How can a binder grip a surface where greasy side chains are mixed with charges, hydroxyls and backbone polar groups? Burying the former is favorable, but burying the latter without a partner has a cost. That is the problem at this site of helices and loops on a c-type cytochrome from Geobacteraceae.

Target sequence: MTSGYWKRWAAAVSFVAAVSGCGAEKGEKVTKNLLARGGKLFSVHCVGCHPAGENRIYPQKSLHAVDLRANGITTADDIVAVIRNPGRGMKKFDKSTLPDADARAIAQYILATF

Starting binder, a nanobody (VHH): QVQLQESGGGLVQAGGSLRLSCAASGTIGEITLMGWYRQAPGKEREFVATISWLDIISYADSVKGRFTISRDNAKNTVYLQMNSLKPEDTAVYYCAVKPTVDGDLFRKRDYWGQGTQVTVSS

Co-folded model of the target and the binder:
């Protein structure tokens, strides 16, 4: 499984890519301000179940880099995908509750911190 | 190379207080997460408290309201103020820090202190 955003889907996603800054989002610069916003959102939405980056339900699915890698989660997009369609034991966050920009900020905070 | 120096442990009566310190020295990247873990005899090491580089704090349920974690960025030092100590808090307390490697925010390495004994008598 290579980087999913480049796969043969590129052609299919391209039919809408010219509409928005989709490519700009994937190249979005990770700044201190983005990470600070992600950290605040993490404390609001995530820390109750993920204190210290742990996982209260499934300890082997922690947010630490070693566990993320073991579960095939390596990019911010991978984390956003889990936020949108989590497995058992995690609340699903749709876009009305957690807009894409906020989900990405959380994802970058997770990757940078743990 | 990062070295951790823990201090502040010791023997205290139940209800008492201790303050642990952990100073990181050496060639240190930006520390993204730091905190305290503990291990009692015959038990697995457990999470006590962490603070992220953006001051997001977590506590184990067993210590909430009694322990307070803080940091001093200028000194690369993390502290644990332990109040209302109980005999079940008796353990070796380990400092852990997670600095970046090679200036890469997404490459981090864990370093652990040698541990400091905390003993709470009843």
């Amino acid at each position: 499984m290579t980087s999913g955003y480049w796969k043969r889907w590129a052609a299919a996603v391209s039919f809408v890519a010219a509409v928005s800054g989709c490519g700009a989002e994937k190249g979005e610069k990770v700044t201190k301000n983005l990470l600070a916003r992600g950290g605040k959102l993490f404390s609001v939405h995530c820390v109750g179940c993920h204190p210290a980056g742990e996982n209260r339900i499934y300890p082997q699915k922690s947010l630490h880099a070693v566990d993320l890698r073991a579960n095939g989660i390596t990019t911010a997009d991978d984390i956003v995908a889990v936020i949108r369609n989590p497995g058992r034991g995690m609340k699903k966050f749709d876009k009305s509750t957690l807009p894409d920009a906020d989900a990405r900020a959380i994802a970058q905070y997770i990757l940078a911190t743990f | 190379q990062v070295q951790l120096q823990e201090s502040g442990g010791g023997l205290v009566q139940a209800g008492g207080s201790l303050r642990l310190s952990c100073a990181a020295s050496g060639t240190i990247g930006e520390i993204t997460l730091m905190g305290w873990y503990r291990q009692a005899p015959g038990k697995e090491r457990e999470f006590v408290a962490t603070i992220s580089w953006l001051d997001i704090i977590s506590y184990a349920d067993s210590v909430k309201g009694r322990f307070t974690i803080s940091r001093d960025n200028a000194k690369n030092t993390v502290y644990l103020q332990m109040n209302s100590l109980k005999p079940e808090d008796t353990a070796v307390y380990y400092c852990a820090v997670k600095p970046t490697v090679d200036g890469d925010l997404f490459r981090k390495r864990d370093y652990w202190g040698q541990g400091t004994q905390v003993t709470v008598s009843s």

Residues are numbered sequentially along each chain, not by an antibody scheme. All structures and binding outcomes here are computed, and none is measured. Each variant is built on and compared with the template, the best design so far.

## Variant 1: L105W

Q: Does L105W, in CDR3, bring about stronger predicted binding than the starting design's?

A: No; it matches the template. The leucine only grazes target L35 and A112, and the tryptophan rests on A112. The larger ring seems to find little extra surface in this pose, and it is not kept.

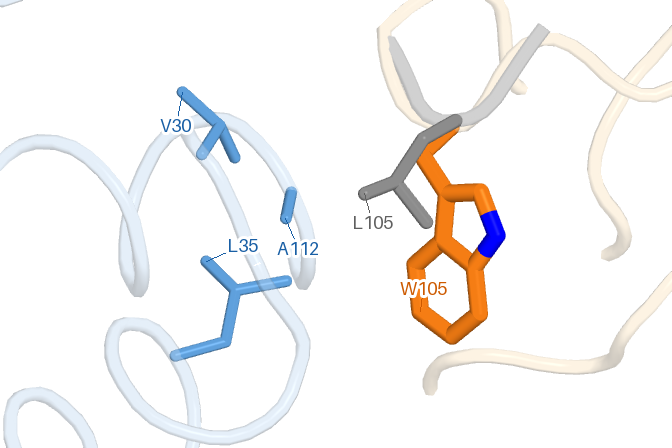
L105W near target V30, L35 and A112, with the old side chain gray, the new one orange and target residues blue. These views use one predicted model apiece and draw its polar contacts as dashes; only those that persist from model to model count as bonds in the text.

## Variant 2: F106M

Q: Is the CDR3 variant F106M expected to bind less well?

A: No, comparable binding is expected, so the template stays. Phenylalanine covers target V30, L111 and A112, while methionine gives up V30. A flexible nonpolar chain apparently serves the remaining patch well enough.

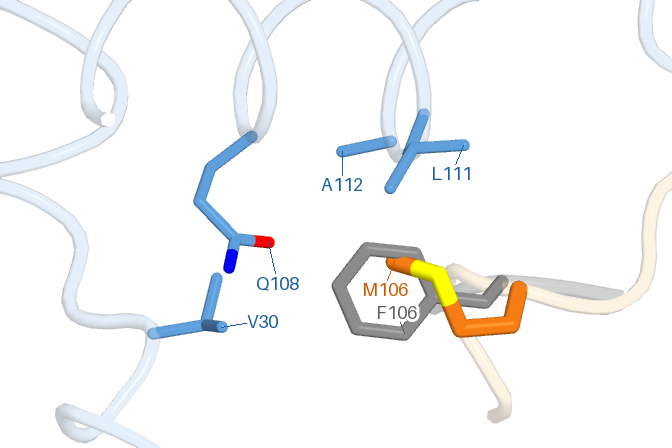
F106M beside target V30, Q108, L111 and A112.

## Variant 3: L105D

Q: Is predicted binding lost with L105D?

A: Yes, predicted binding declines. Aspartate only brushes target L111 and A112, while binder F106 loses target V30 and binder K108 loses target A112. A carboxylate probably suits these nonpolar surroundings poorly and unsettles the loop.

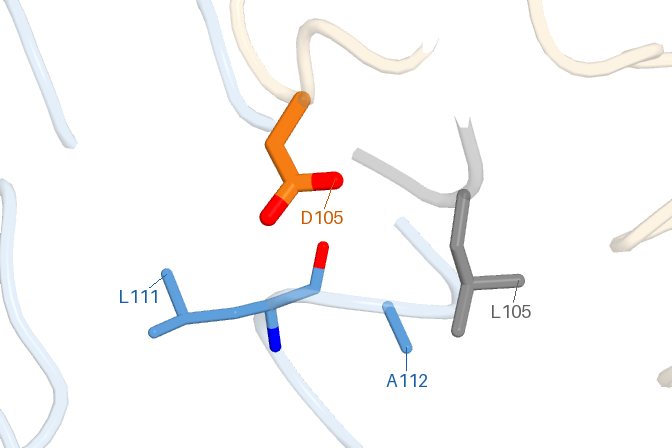
L105D near target L111 and A112, with the old binder overlaid on the new pose.

## Variant 4: K108Y

Q: Does K108Y, also in CDR3, strengthen predicted binding?

A: No, it weakens. Lysine hydrogen-bonds to the backbone of target L111 and lies along A112, T113 and F114. Tyrosine keeps only A112 and F114, and binder F106 slips off target A112. The ring likely cannot replace an amine that reaches the backbone at the end of a helix.

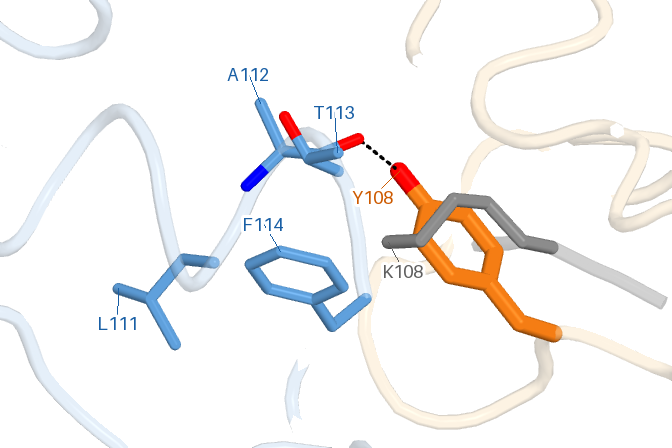
K108Y with target L111, A112, T113 and F114.

## Variant 5: I56V

Q: Is weaker binding expected from I56V, in CDR2?

A: No; better binding is expected, and this becomes the template. Both side chains touch target G39, S43 and Y109. The pose shifts, and binder S58 stops packing against target A52. The contacts do not explain the gain, though a shorter side chain may let the binder settle differently against the helix.

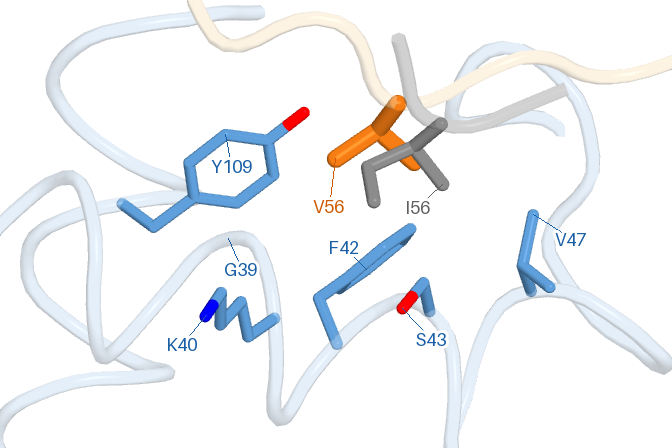
I56V among target G39, K40, F42, S43, V47 and Y109.

## Variant 6: S52D

Q: Is predicted binding lost with S52D, in CDR2?

A: No, it is predicted to be preserved. Aspartate retains serine's hydrogen bond to target Y109 and, in a shifted pose, also presses against Y109 and T113. The cost of burying a charge may offset the added contact. The template is unchanged.

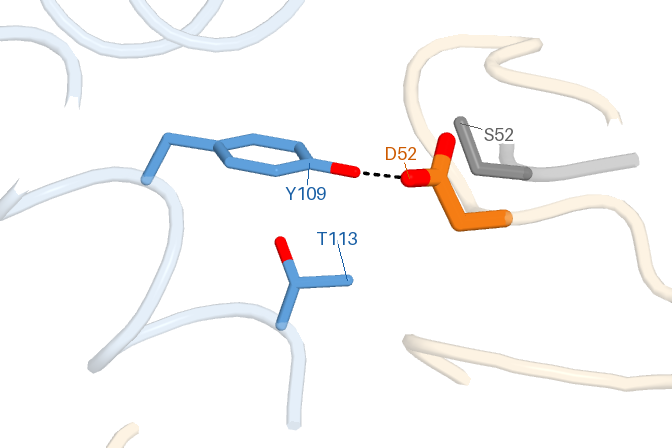
S52D beside target Y109 and T113.

## Variant 7: S52D and L105W

Q: Do S52D and L105W together bring about stronger predicted binding?

A: Yes, stronger binding is predicted, and both join the template. D52 again hydrogen-bonds to target Y109 and contacts T113. Where L105 touches target A112, W105 spreads across V30, T31, K32 and L35. As the pose shifts, binder E30 regains a salt bridge to target K32, binder W53 reaches that lysine too, and binder S58 returns to target A52, although binder V56 leaves target S43.

Neither replacement helps alone where tested, which suggests cooperation. However, L105W alone is tested only before I56V, so the credit cannot be divided.

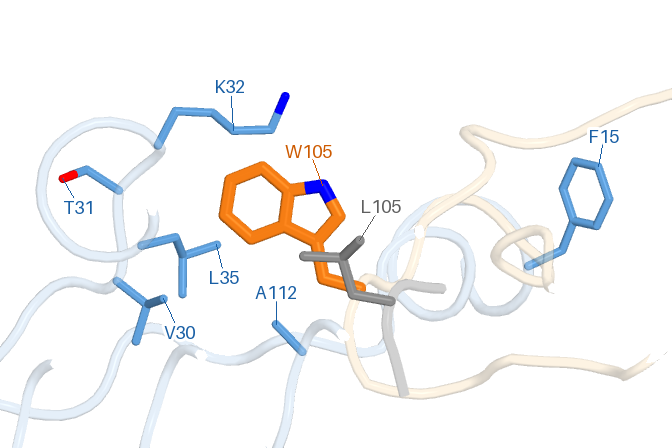
L105W in the double variant, with target F15, V30, T31, K32, L35 and A112.

## Variant 8: W105Y

Q: Is W105Y expected to bind less well than this template?

A: Yes, weaker binding is expected. Tyrosine holds target L35 and picks up A112, but abandons V30, T31 and K32. Spanning that patch seems to take tryptophan's broader ring system.

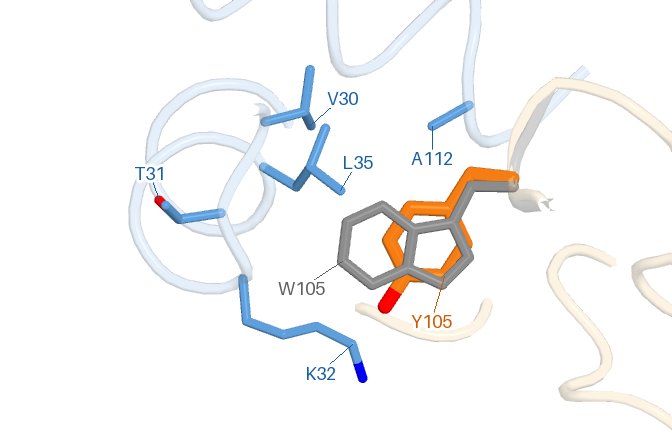
W105Y with target V30, T31, K32, L35 and A112.

## Variant 9: D102F and F106M

Q: Is predicted binding lost with the CDR3 pair D102F and F106M?

A: Yes, predicted binding declines sharply. D102 has no stable partner, whereas F102 lands on target V30, T31, K32 and L35, the patch W105 uses. M106 leaves target V30, L111 and A112 for R69. Binder K98 and T100 gain hydrogen bonds to the target backbone, but binder T32 loses its hold on target T113. The new ring may force CDR3 to rearrange, since F106M is tolerated on the starting design, but D102F is never tested alone.

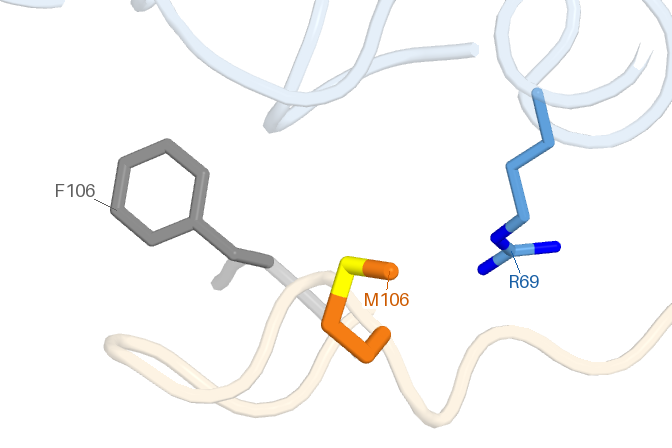
F106M near target R69, with the old binder overlaid on the new pose.

## Variant 10: S58W

Q: Does S58W, in CDR2, improve predicted binding?

A: No, it weakens greatly. Serine tucks against target P51 and A52 and hydrogen-bonds to the A52 backbone. Tryptophan touches target V47 and A52 but loses that bond and P51. Binder D52 and V56 also lose packing against target Y109, and V56 against G39, as though the bulk wedges CDR2 away.

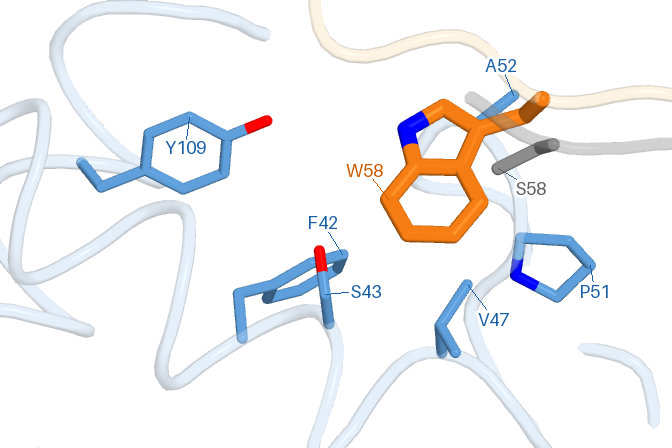
S58W among target F42, S43, V47, P51, A52 and Y109.

## Variant 11: L54I and K98G

Q: Is weaker binding expected from L54I in CDR2 with K98G in CDR3?

A: Yes, much weaker binding is expected. L54 contacts target L35, A36 and Y109, but isoleucine keeps only L35. Glycine forfeits K98's contact with target F114. The pose shifts, and binder W105 trades target V30 and T31 for H64. Altered branching at 54, a looser CDR3, or both could be responsible.

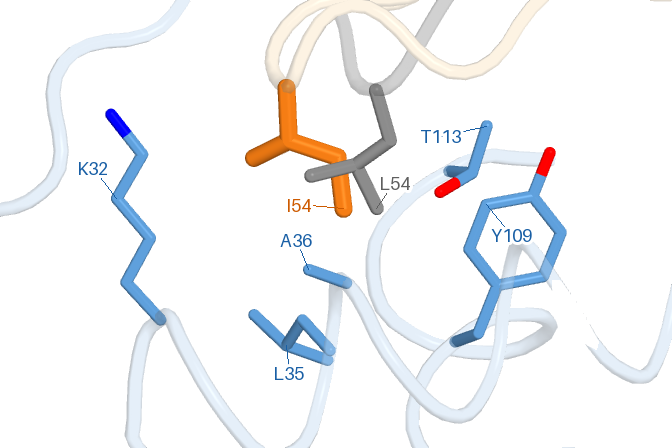
L54I with target K32, L35, A36, Y109 and T113.

## Variant 12: D52R

Q: Is predicted binding lost with D52R?

A: Yes, predicted binding falls steeply. Aspartate fits against target Y109 and T113, hydrogen-bonding to the tyrosine. With arginine, no reliable pose emerges, so its contacts are unknown. A long cation is plausibly too much for a spot that accepts serine and aspartate.

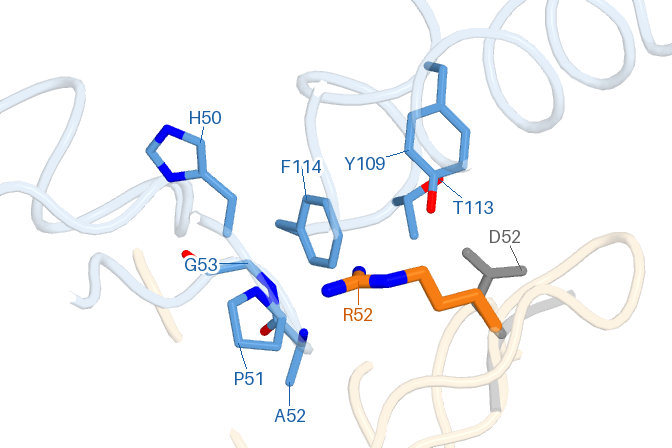
D52R overlaid on the earlier design's pose, with target H50, P51, A52, G53, Y109, T113 and F114.

## Variant 13: V56I and W105L

Q: Do the reversions V56I and W105L, with D52 kept, strengthen predicted binding?

A: No, it weakens. Isoleucine touches target G39 and Y109 just as valine does, but L105 leaves the target's V30 to L35 patch for W9 and A112. Binder D52 loses packing on target Y109, and binder L54 on target L35. The two reversions are not separated here, but D52 appears unable to sustain the gain alone.

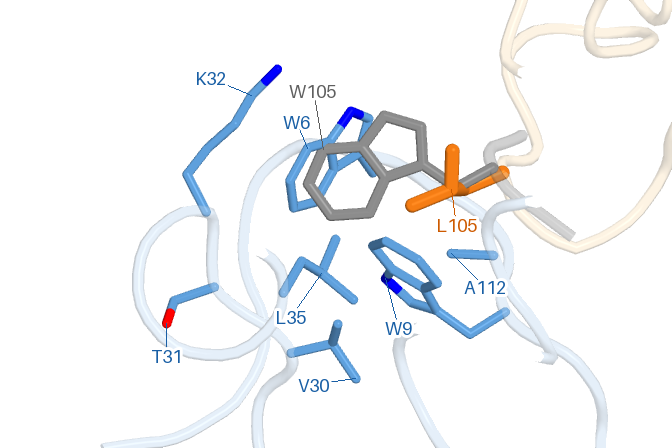
W105L with target W6, W9, V30, T31, K32, L35 and A112.

## Variant 14: F106Y

Q: Is F106Y expected to bind less well?

A: No, comparable binding is expected, and F106 stays. Tyrosine keeps target L111 and A112 and exchanges V30 for a hydrogen bond to Q108. Binder W105 swaps target T31 for A112. These gains and losses seem to cancel.

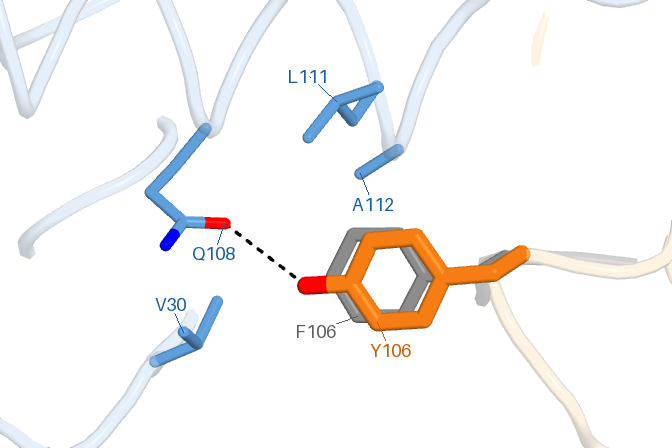
F106Y beside target V30, Q108, L111 and A112.

## Variant 15: Y59W

Q: Is predicted binding lost with Y59W, in CDR2?

A: No, it is predicted to hold level. Tyrosine makes no lasting target contact, and tryptophan merely skims target R56. The position probably lies too far out to matter, and the template stands.

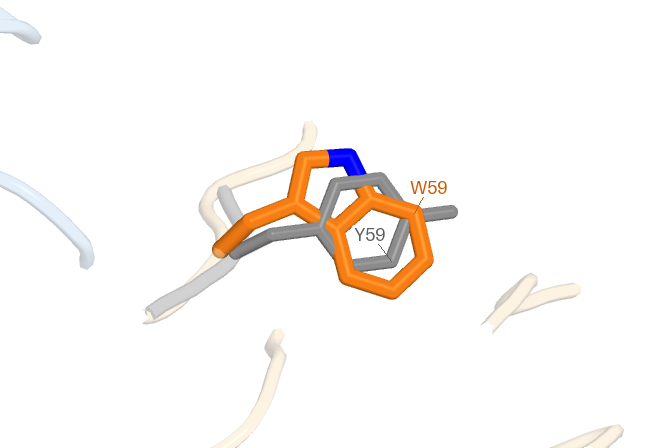
Y59W, with the old binder overlaid on the new pose and no target residue close enough to draw.

## Variant 16: L54F

Q: Does L54F bring about stronger predicted binding?

A: Yes, stronger binding is predicted, and the replacement is kept. Phenylalanine retains leucine's contacts with target L35, A36 and Y109 and extends to K32, although binder V56 loses target Y109. The flat ring likely covers more of the helix face, including the lysine's hydrocarbon stem.

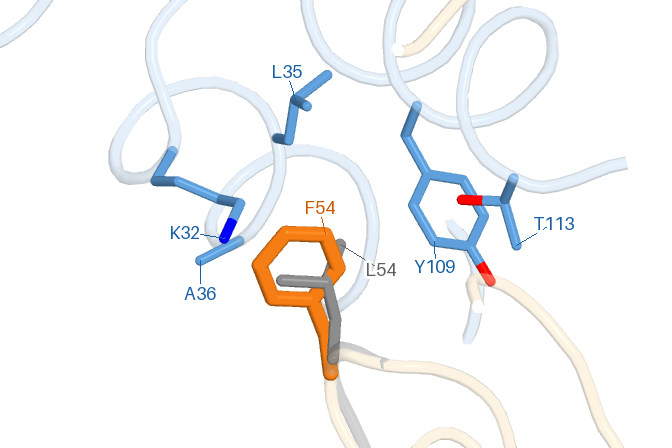
L54F with target K32, L35, A36, Y109 and T113.

## The resulting design

The best design overall carries S52D, L54F, I56V and L105W. It is predicted to bind far better than the start, with a confidently modelled interface.

Final sequence: QVQLQESGGGLVQAGGSLRLSCAASGTIGEITLMGWYRQAPGKEREFVATIDWFDVISYADSVKGRFTISRDNAKNTVYLQMNSLKPEDTAVYYCAVKPTVDGDWFRKRDYWGQGTQVTVSS

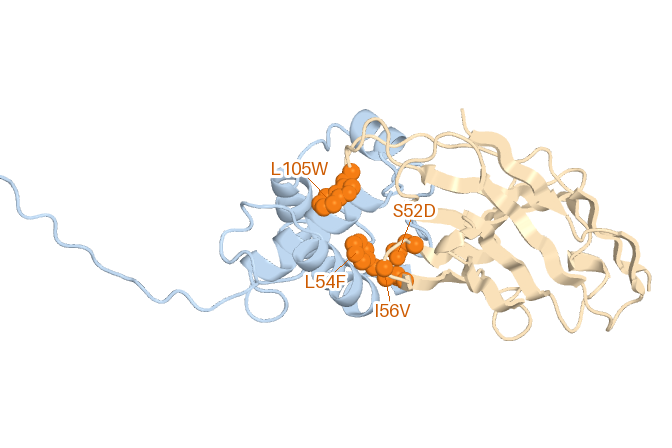
The whole final complex, with the target pale blue, the binder pale orange and side chains that differ from the start as orange spheres.

## What this target wants

The predictions favor broad aromatic cover around target K32 and L35, from binder F54 and W105 alongside W53, with W105 paying off in the company of D52 and V56. They favor compact side chains elsewhere in CDR2: a short hydrogen-bonding residue at 52 for target Y109, valine at 56 against target G39, and serine at 58 for the target's A52 backbone.

At the target's C-terminal end, they favor lysine at binder 108 to reach the backbone, while binder 106 tolerates phenylalanine, tyrosine or, on the starting design, methionine. The final model also retains binder T32 on target T113, binder L33 and K98 on target F114, and salt bridges from binder E30 and D61 to target K32 and R56, respectively.

The predictions argue against arginine at 52, tryptophan at 58, aspartate or tyrosine at 105, and tyrosine at 108, as well as the pairs D102F with F106M and L54I with K98G.